How does a protein take hold of a surface that is oily in one place and charged right beside it? The site in front of us, on a nucleotidyltransferase domain-containing protein from Solirubrobacterales, mixes leucine, isoleucine and tyrosine with arginines and aspartates, spread over helices, strands and loops. A binder has to cover the nonpolar parts while repaying any polar group for the water it takes away. Ours is a nanobody of 122 residues. Every structure and binding outcome we will see is computed, and none comes from an experiment.

Here is the target: MIDERTIALASSRLTAAIPDAARVYLFGSAARQQTGPDSDLDFLVIEPIVEDRAKEAVRLRRAIGDVGVPVDVIVLDSTTAASRANVPGTMVHHALTDGRLLDAG

And here is the starting nanobody: QVQLQESGGGSVQAGGSLKLSCAASGRTFSDLLMGWFRQAPGQDREFVATINAFGITKYADSVKGRFTISRDNAKNTGYLQMNSLKPEDTAVYYCAADRRLGATKAEEFDYWGQGTQVTVSS

Numbering runs sequentially along each chain, with no antibody scheme. At the outset, the binder's CDR1 forms salt bridges, Arg27 with target Asp103 and Asp31 with target Arg23. In CDR2, Phe54 lies against target Tyr25, Ile46, Ala85 and Leu96, while CDR3 runs along the target's loop around Gly99. Each substitution is made in the binder, on the best design so far.

## Variant 1: p.Gly102His

The p.Gly102His mutant should, by prediction, bind the target less avidly than the starting design. Gly102, in CDR3, forms a hydrogen bond from its backbone to that of target Thr97. With histidine there, the complex can no longer be modelled reliably, so we have no new contacts to inspect. Glycine allows close approaches and unusual backbone angles, and a side chain may interfere with either. We keep the starting design.

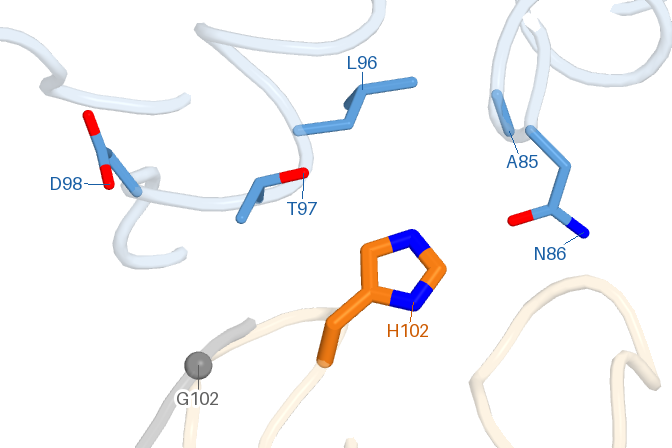
The p.Gly102His site near target Leu96, Thr97 and Asp98, with the old side chain in gray, the new one in orange and target residues in blue. Each close-up shows one of several predicted models, with close polar atoms joined by dashes; the text follows the consensus of the predictions, so the two can differ.

## Variant 2: p.Arg100Tyr

With the starting design as the baseline, p.Arg100Tyr greatly raises predicted affinity. The binder's arginine, in CDR3, only grazes target Gly99 and Arg100. Tyrosine settles against target Arg32, Asp98 and Arg100 and hydrogen-bonds to Asp98, while the binder's neighbouring Arg99 gains contact with target Leu101.

Why might this help? We remove a positive charge from beside the target's arginines and supply an aromatic ring, a good partner for their flat, charged ends. This becomes the best design so far.

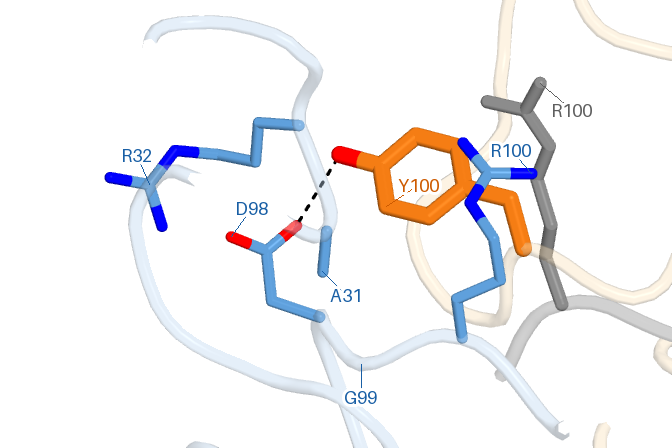
The p.Arg100Tyr substitution beside target Arg32, Asp98 and Arg100.

## Variant 3: p.Tyr100Trp

Following p.Tyr100Trp, the modelled complex shows impaired binding. Tryptophan still touches target Arg100 and hydrogen-bonds to Asp98, now to its backbone as well. What it gives up is tyrosine's snug contact with target Arg32 and Asp98. The larger ring system seems to fit less well, and the extra hydrogen bonding does not appear to compensate. Tyr100 stays.

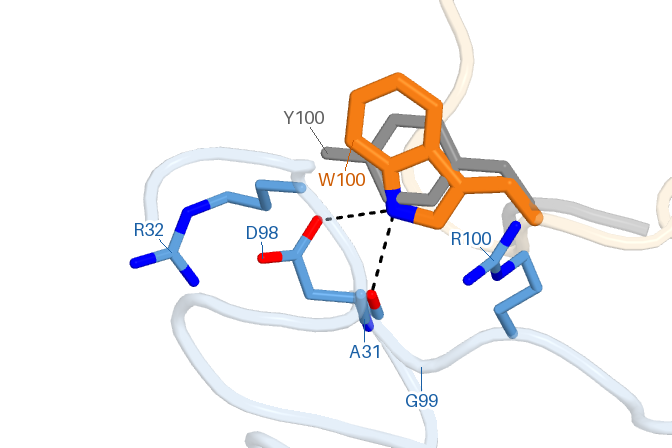
The p.Tyr100Trp substitution, shown with target Arg32, Asp98 and Arg100.

## Variant 4: p.Arg27Gln

Now a change is made in CDR1, p.Arg27Gln, and the predicted outcome for binding is essentially no change. The salt bridge from Arg27 to target Asp103 disappears, and glutamine finds no lasting partner on the target. Presumably that bridge is worth little, as is often true of ion pairs exposed to water. The substitution is not carried forward.

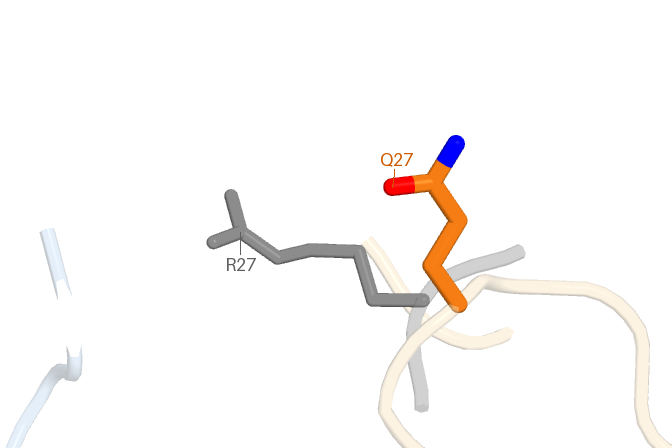
The p.Arg27Gln site, with the old binder laid onto the new pose and no target residue near enough to draw.

## Variant 5: p.Leu101Tyr

With p.Leu101Tyr, the binder is expected to bind the target more readily than the best design so far. Its leucine, in CDR3, rests against target Tyr25, Leu96 and Gly99, with a backbone-to-backbone hydrogen bond to Gly99. Tyrosine keeps that bond, lies against Tyr25, Leu96 and Asp98, and adds a hydrogen bond to Tyr25. A ring with a polar tip plausibly suits a nonpolar patch that has a hydroxyl of its own.

Notice that the neighbours adjust too. Binder Ile56 moves from target Thr97 to His93 and Leu96, binder Lys58 gains a salt bridge with target Asp98, and binder Tyr100 loses its hydrogen bond to that aspartate. The gain may belong partly to this rearrangement. We carry Tyr101 forward alongside Tyr100.

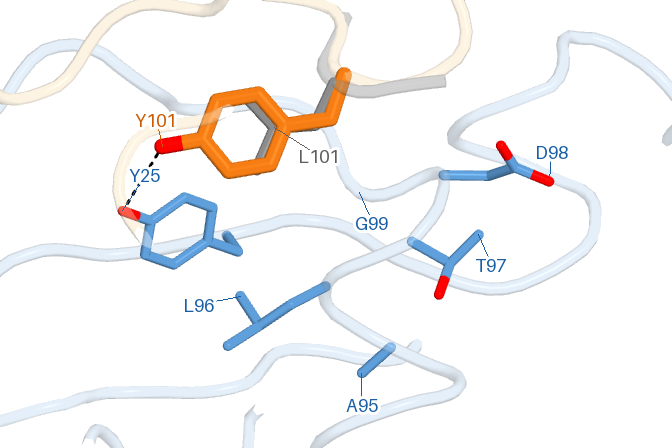
The p.Leu101Tyr substitution among target Tyr25, Leu96, Asp98 and Gly99.

## Variant 6: p.Tyr101Gly

The p.Tyr101Gly mutant is predicted to bind far less avidly than the best design so far. No trustworthy arrangement of the complex emerges. Glycine has nothing to replace the ring that meets target Tyr25, Leu96 and Asp98, and it may also loosen CDR3. Its backbone could in principle still bond to target Gly99, but that does not seem sufficient. We keep tyrosine.

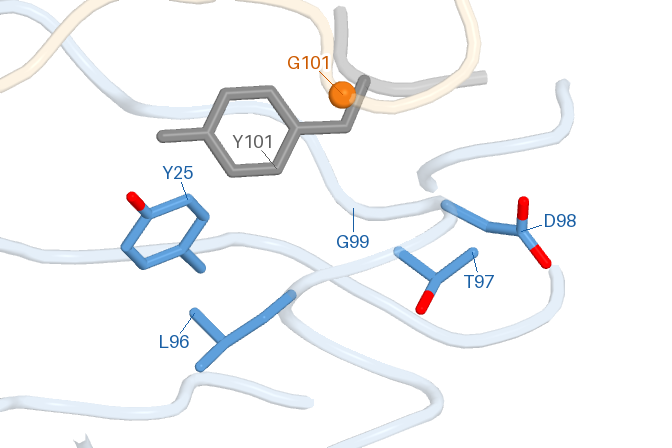
The p.Tyr101Gly site, with target Tyr25, Leu96 and Gly99.

## Variant 7: p.Tyr101Trp

Against the best design so far, p.Tyr101Trp sharply lowers computed affinity. Again the binder's placement is too uncertain for us to read contacts. Tryptophan is aromatic, but it is broader than tyrosine and carries its hydrogen-bond donor in a different place. A reasonable inference is that the space by target Tyr25 and Leu96 cannot take that shape. The substitution is dropped.

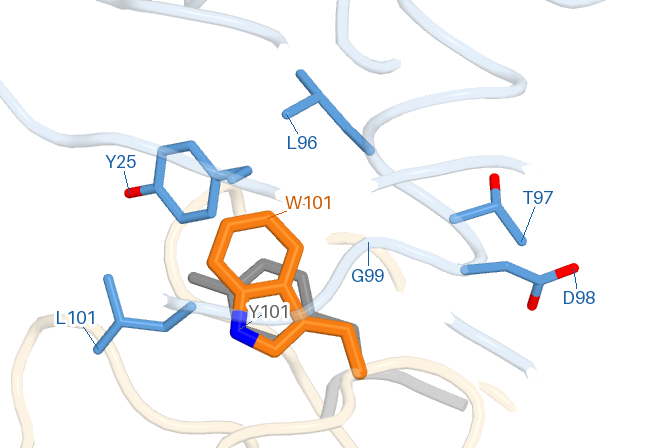
The p.Tyr101Trp substitution near target Tyr25, Leu96 and Leu101.

## Variant 8: p.Tyr101Asn

Following p.Tyr101Asn, predicted binding is severely impaired. This time we have a structure to examine. Asparagine keeps the backbone bond to target Gly99 and adds a hydrogen bond to the backbone of Leu96. But tyrosine's packing is gone, along with its bond to target Tyr25, and binder Phe54 loses touch with target Ile46. A small polar group is apparently a poor exchange for covering this patch, so Tyr101 remains.

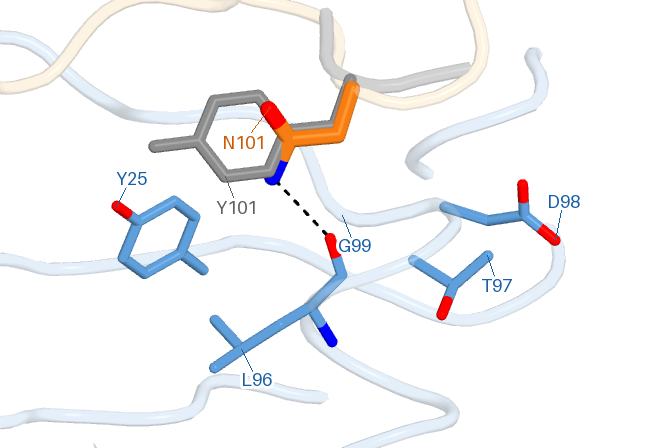
The p.Tyr101Asn substitution beside target Tyr25, Leu96 and Gly99.

## Variant 9: p.Tyr101Thr

The next change is p.Tyr101Thr, and the computed outcome is a steep decline in binding. Yet threonine looks well connected. It touches target Tyr25, Leu96, Thr97 and Gly99, and hydrogen-bonds to the backbone at Leu96, Asp98 and Gly99. Binder Asp31 gains contact with target Leu101, and binder Tyr100 recovers its bond to target Asp98.

On the other side of the ledger, the hydrogen bond to target Tyr25 goes, binder Phe54 loses a backbone hydrogen bond with target Asn86, and binder Ile56 slips from target His93 and Leu96 back to Thr97. The contacts alone do not explain so large a drop, though threonine may be too short to fill the space. We stay with tyrosine.

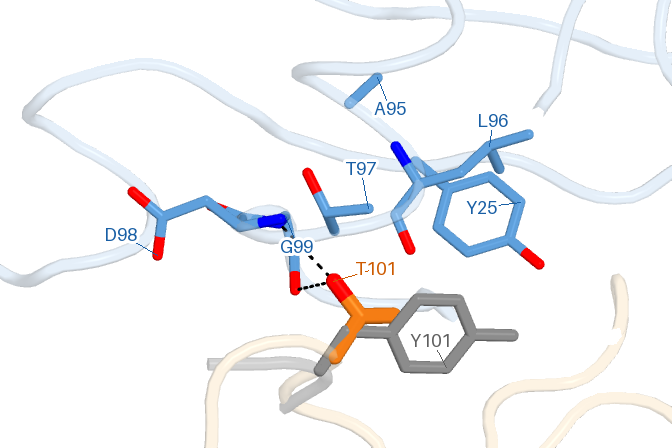
The p.Tyr101Thr substitution among target Tyr25, Leu96, Thr97, Asp98 and Gly99.

## Variant 10: p.Asp31Arg

Carrying p.Asp31Arg, the binder is predicted to bind less readily. Asp31, in CDR1, lies against target Arg23 and forms a salt bridge with it. Arginine also touches Arg23, reaches target Leu101, and hydrogen-bonds to the backbone of target Ala21 and Ala22. But it puts positive charge next to positive charge, and trading attraction for repulsion probably outweighs the new contacts. Asp31 is retained.

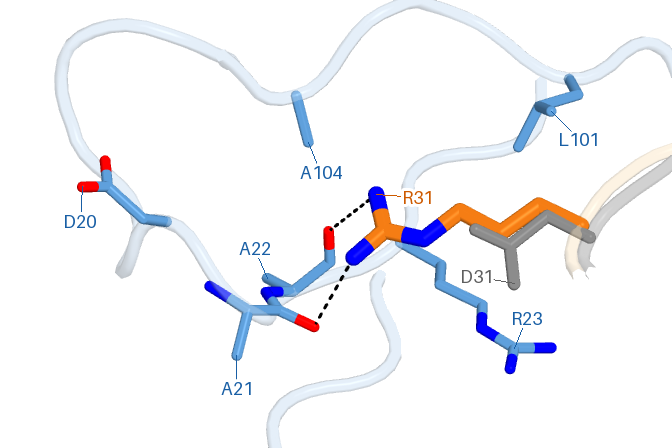
The p.Asp31Arg substitution near target Ala21, Ala22, Arg23 and Leu101.

## Variant 11: p.Gly102Ser

The p.Gly102Ser mutant should bind far less avidly than the best design so far, according to the prediction. In the current design, Gly102 merely brushes target Thr97, Asp98 and Gly99, so you might think it free to vary. Yet even serine leaves the complex without a dependable structure. This suggests that glycine matters for its small size or the backbone shape it permits, and we keep it.

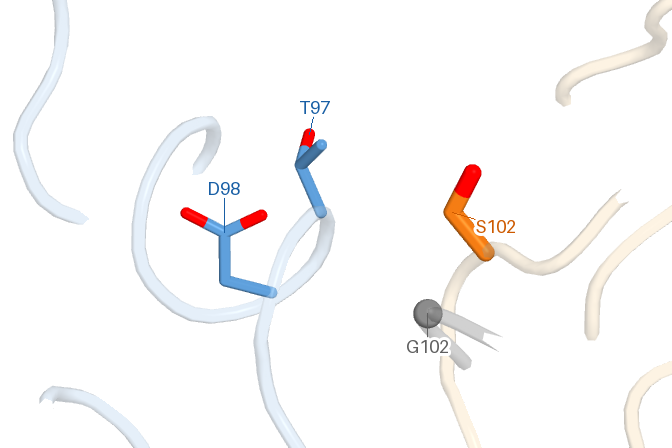
The p.Gly102Ser site beside target Thr97 and Asp98.

## Variant 12: p.Arg99Ile

Relative to the best design so far, p.Arg99Ile lowers predicted affinity. Binder Arg99, in CDR3, offers a backbone hydrogen bond to target Leu101 and a salt bridge to target Asp103. Isoleucine preserves the backbone bond and leans against target Arg100, but it cannot pair with the aspartate. The missing charge is the likely cost, although isoleucine's branched shape could contribute. Arg99 stays.

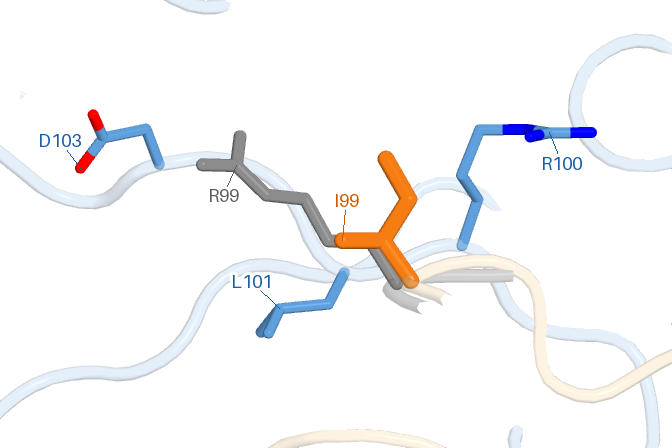
The p.Arg99Ile substitution, with target Arg100, Leu101 and Asp103.

## Variant 13: p.Gly102His

Following p.Gly102His, now made with Tyr100 and Tyr101 in place, the complex shows greatly impaired binding in the prediction. Glycine's light contact with target Thr97, Asp98 and Gly99 gives way to a complex that cannot be modelled with confidence. Histidine is thus disfavoured in both backgrounds, which fits the idea that this part of CDR3 tolerates side chains poorly. Glycine remains.

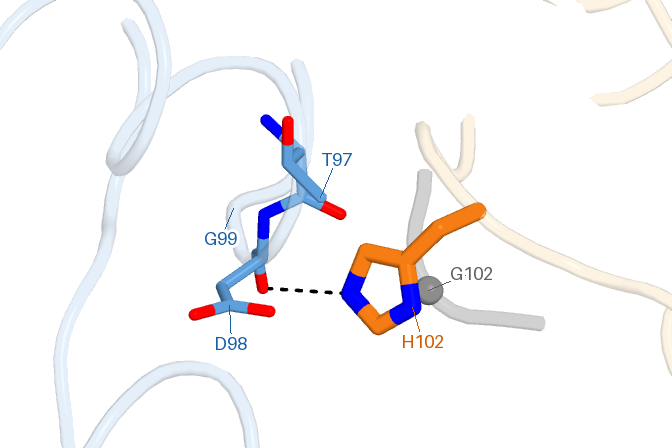
The p.Gly102His site near target Thr97, Asp98 and Gly99.

## Variant 14: p.Tyr101Asp

Another change is made to the binder, p.Tyr101Asp, and the expected outcome is a large decline in binding. No reliable binding geometry is found. Aspartate removes the ring from target Tyr25 and Leu96, as asparagine does, and would also bring a negative charge to a largely nonpolar patch near target Asp98. Both effects could hurt, and we do not adopt it.

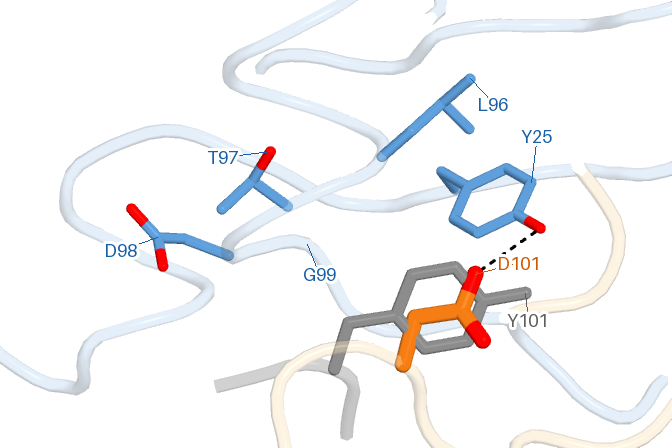
The p.Tyr101Asp substitution near target Tyr25, Leu96 and Asp98.

## Variant 15: p.Tyr100Asn

With p.Tyr100Asn, the modelled binder binds the target less readily. Tyr100 at this stage rests against target Arg32 and Arg100, whereas asparagine only skims target Asp98, Gly99 and Arg100. Arginine, tryptophan and asparagine all lack tyrosine's contact with target Arg32, so that contact may be what sets it apart. We keep Tyr100.

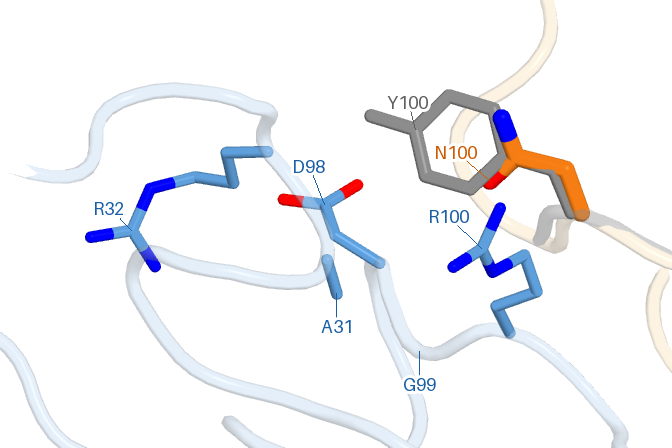
The p.Tyr100Asn substitution beside target Arg32, Asp98, Gly99 and Arg100.

## Variant 16: p.Arg99Met

The p.Arg99Met mutant is predicted to bind less avidly than the best design so far. Methionine keeps the backbone hydrogen bond to target Leu101 and lies against both Leu101 and Asp103, but the salt bridge is lost. Because methionine is long and unbranched, this strengthens the inference that charge is what isoleucine also lacks. Arg99 is kept.

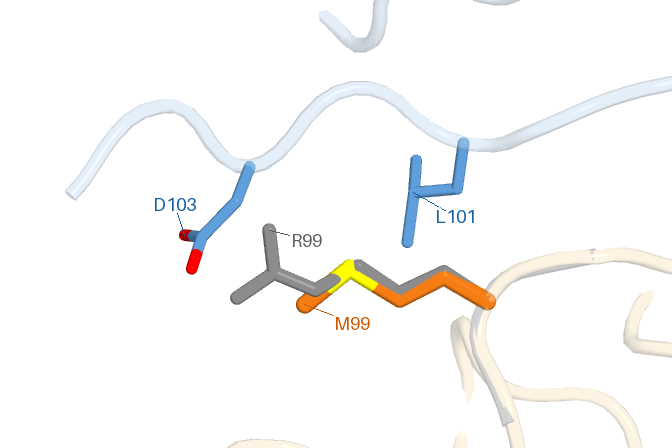
The p.Arg99Met substitution, shown with target Leu101 and Asp103.

## What this target wants

The best design overall is variant 5, which combines p.Arg100Tyr and p.Leu101Tyr. It is predicted to bind far better than the starting nanobody, with moderate confidence in the modelled interface.

Here is its sequence: QVQLQESGGGSVQAGGSLKLSCAASGRTFSDLLMGWFRQAPGQDREFVATINAFGITKYADSVKGRFTISRDNAKNTGYLQMNSLKPEDTAVYYCAADRYYGATKAEEFDYWGQGTQVTVSS

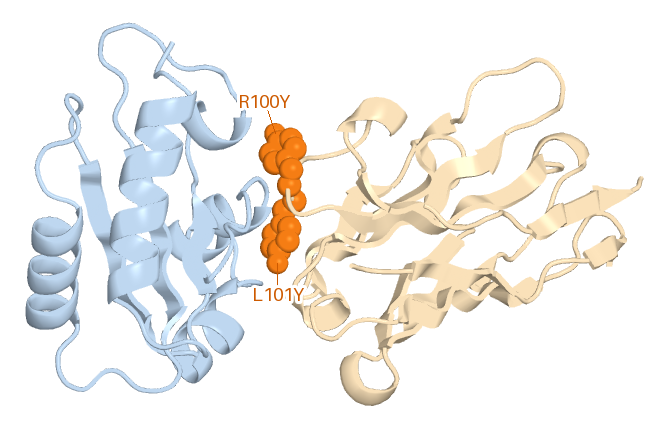
The whole final complex, with the target in pale blue, the binder in pale orange and the side chains changed by p.Arg100Tyr and p.Leu101Tyr as orange spheres.

So what do the predictions favour? In CDR3, they favour tyrosine at binder position 101, covering target Tyr25 and Leu96 and hydrogen-bonding to Tyr25, and another at binder position 100, against target Arg32 and Arg100. On either side they favour Arg99, paired with target Asp103, and glycine at 102. In CDR1 they favour the negative charge of Asp31 opposite target Arg23, while Arg27 appears dispensable.

CDR2 completes the modelled interface. Phe54 covers the target's nonpolar patch around Tyr25, Ile46 and Leu96, Ile56 meets target His93 and Leu96, Asn52 bonds to the backbone of target Leu96, and Lys58 pairs with target Asp98. These binder positions are never varied here, so their preferences remain untested.

The predictions argue against tryptophan in place of either tyrosine, and against small or charged residues there. They also disfavour a nonpolar residue at binder position 99, a positive charge at 31 and a side chain at 102. At this site, extra hydrogen bonds do not appear to make up for the loss of a well-fitting ring or a matched charge.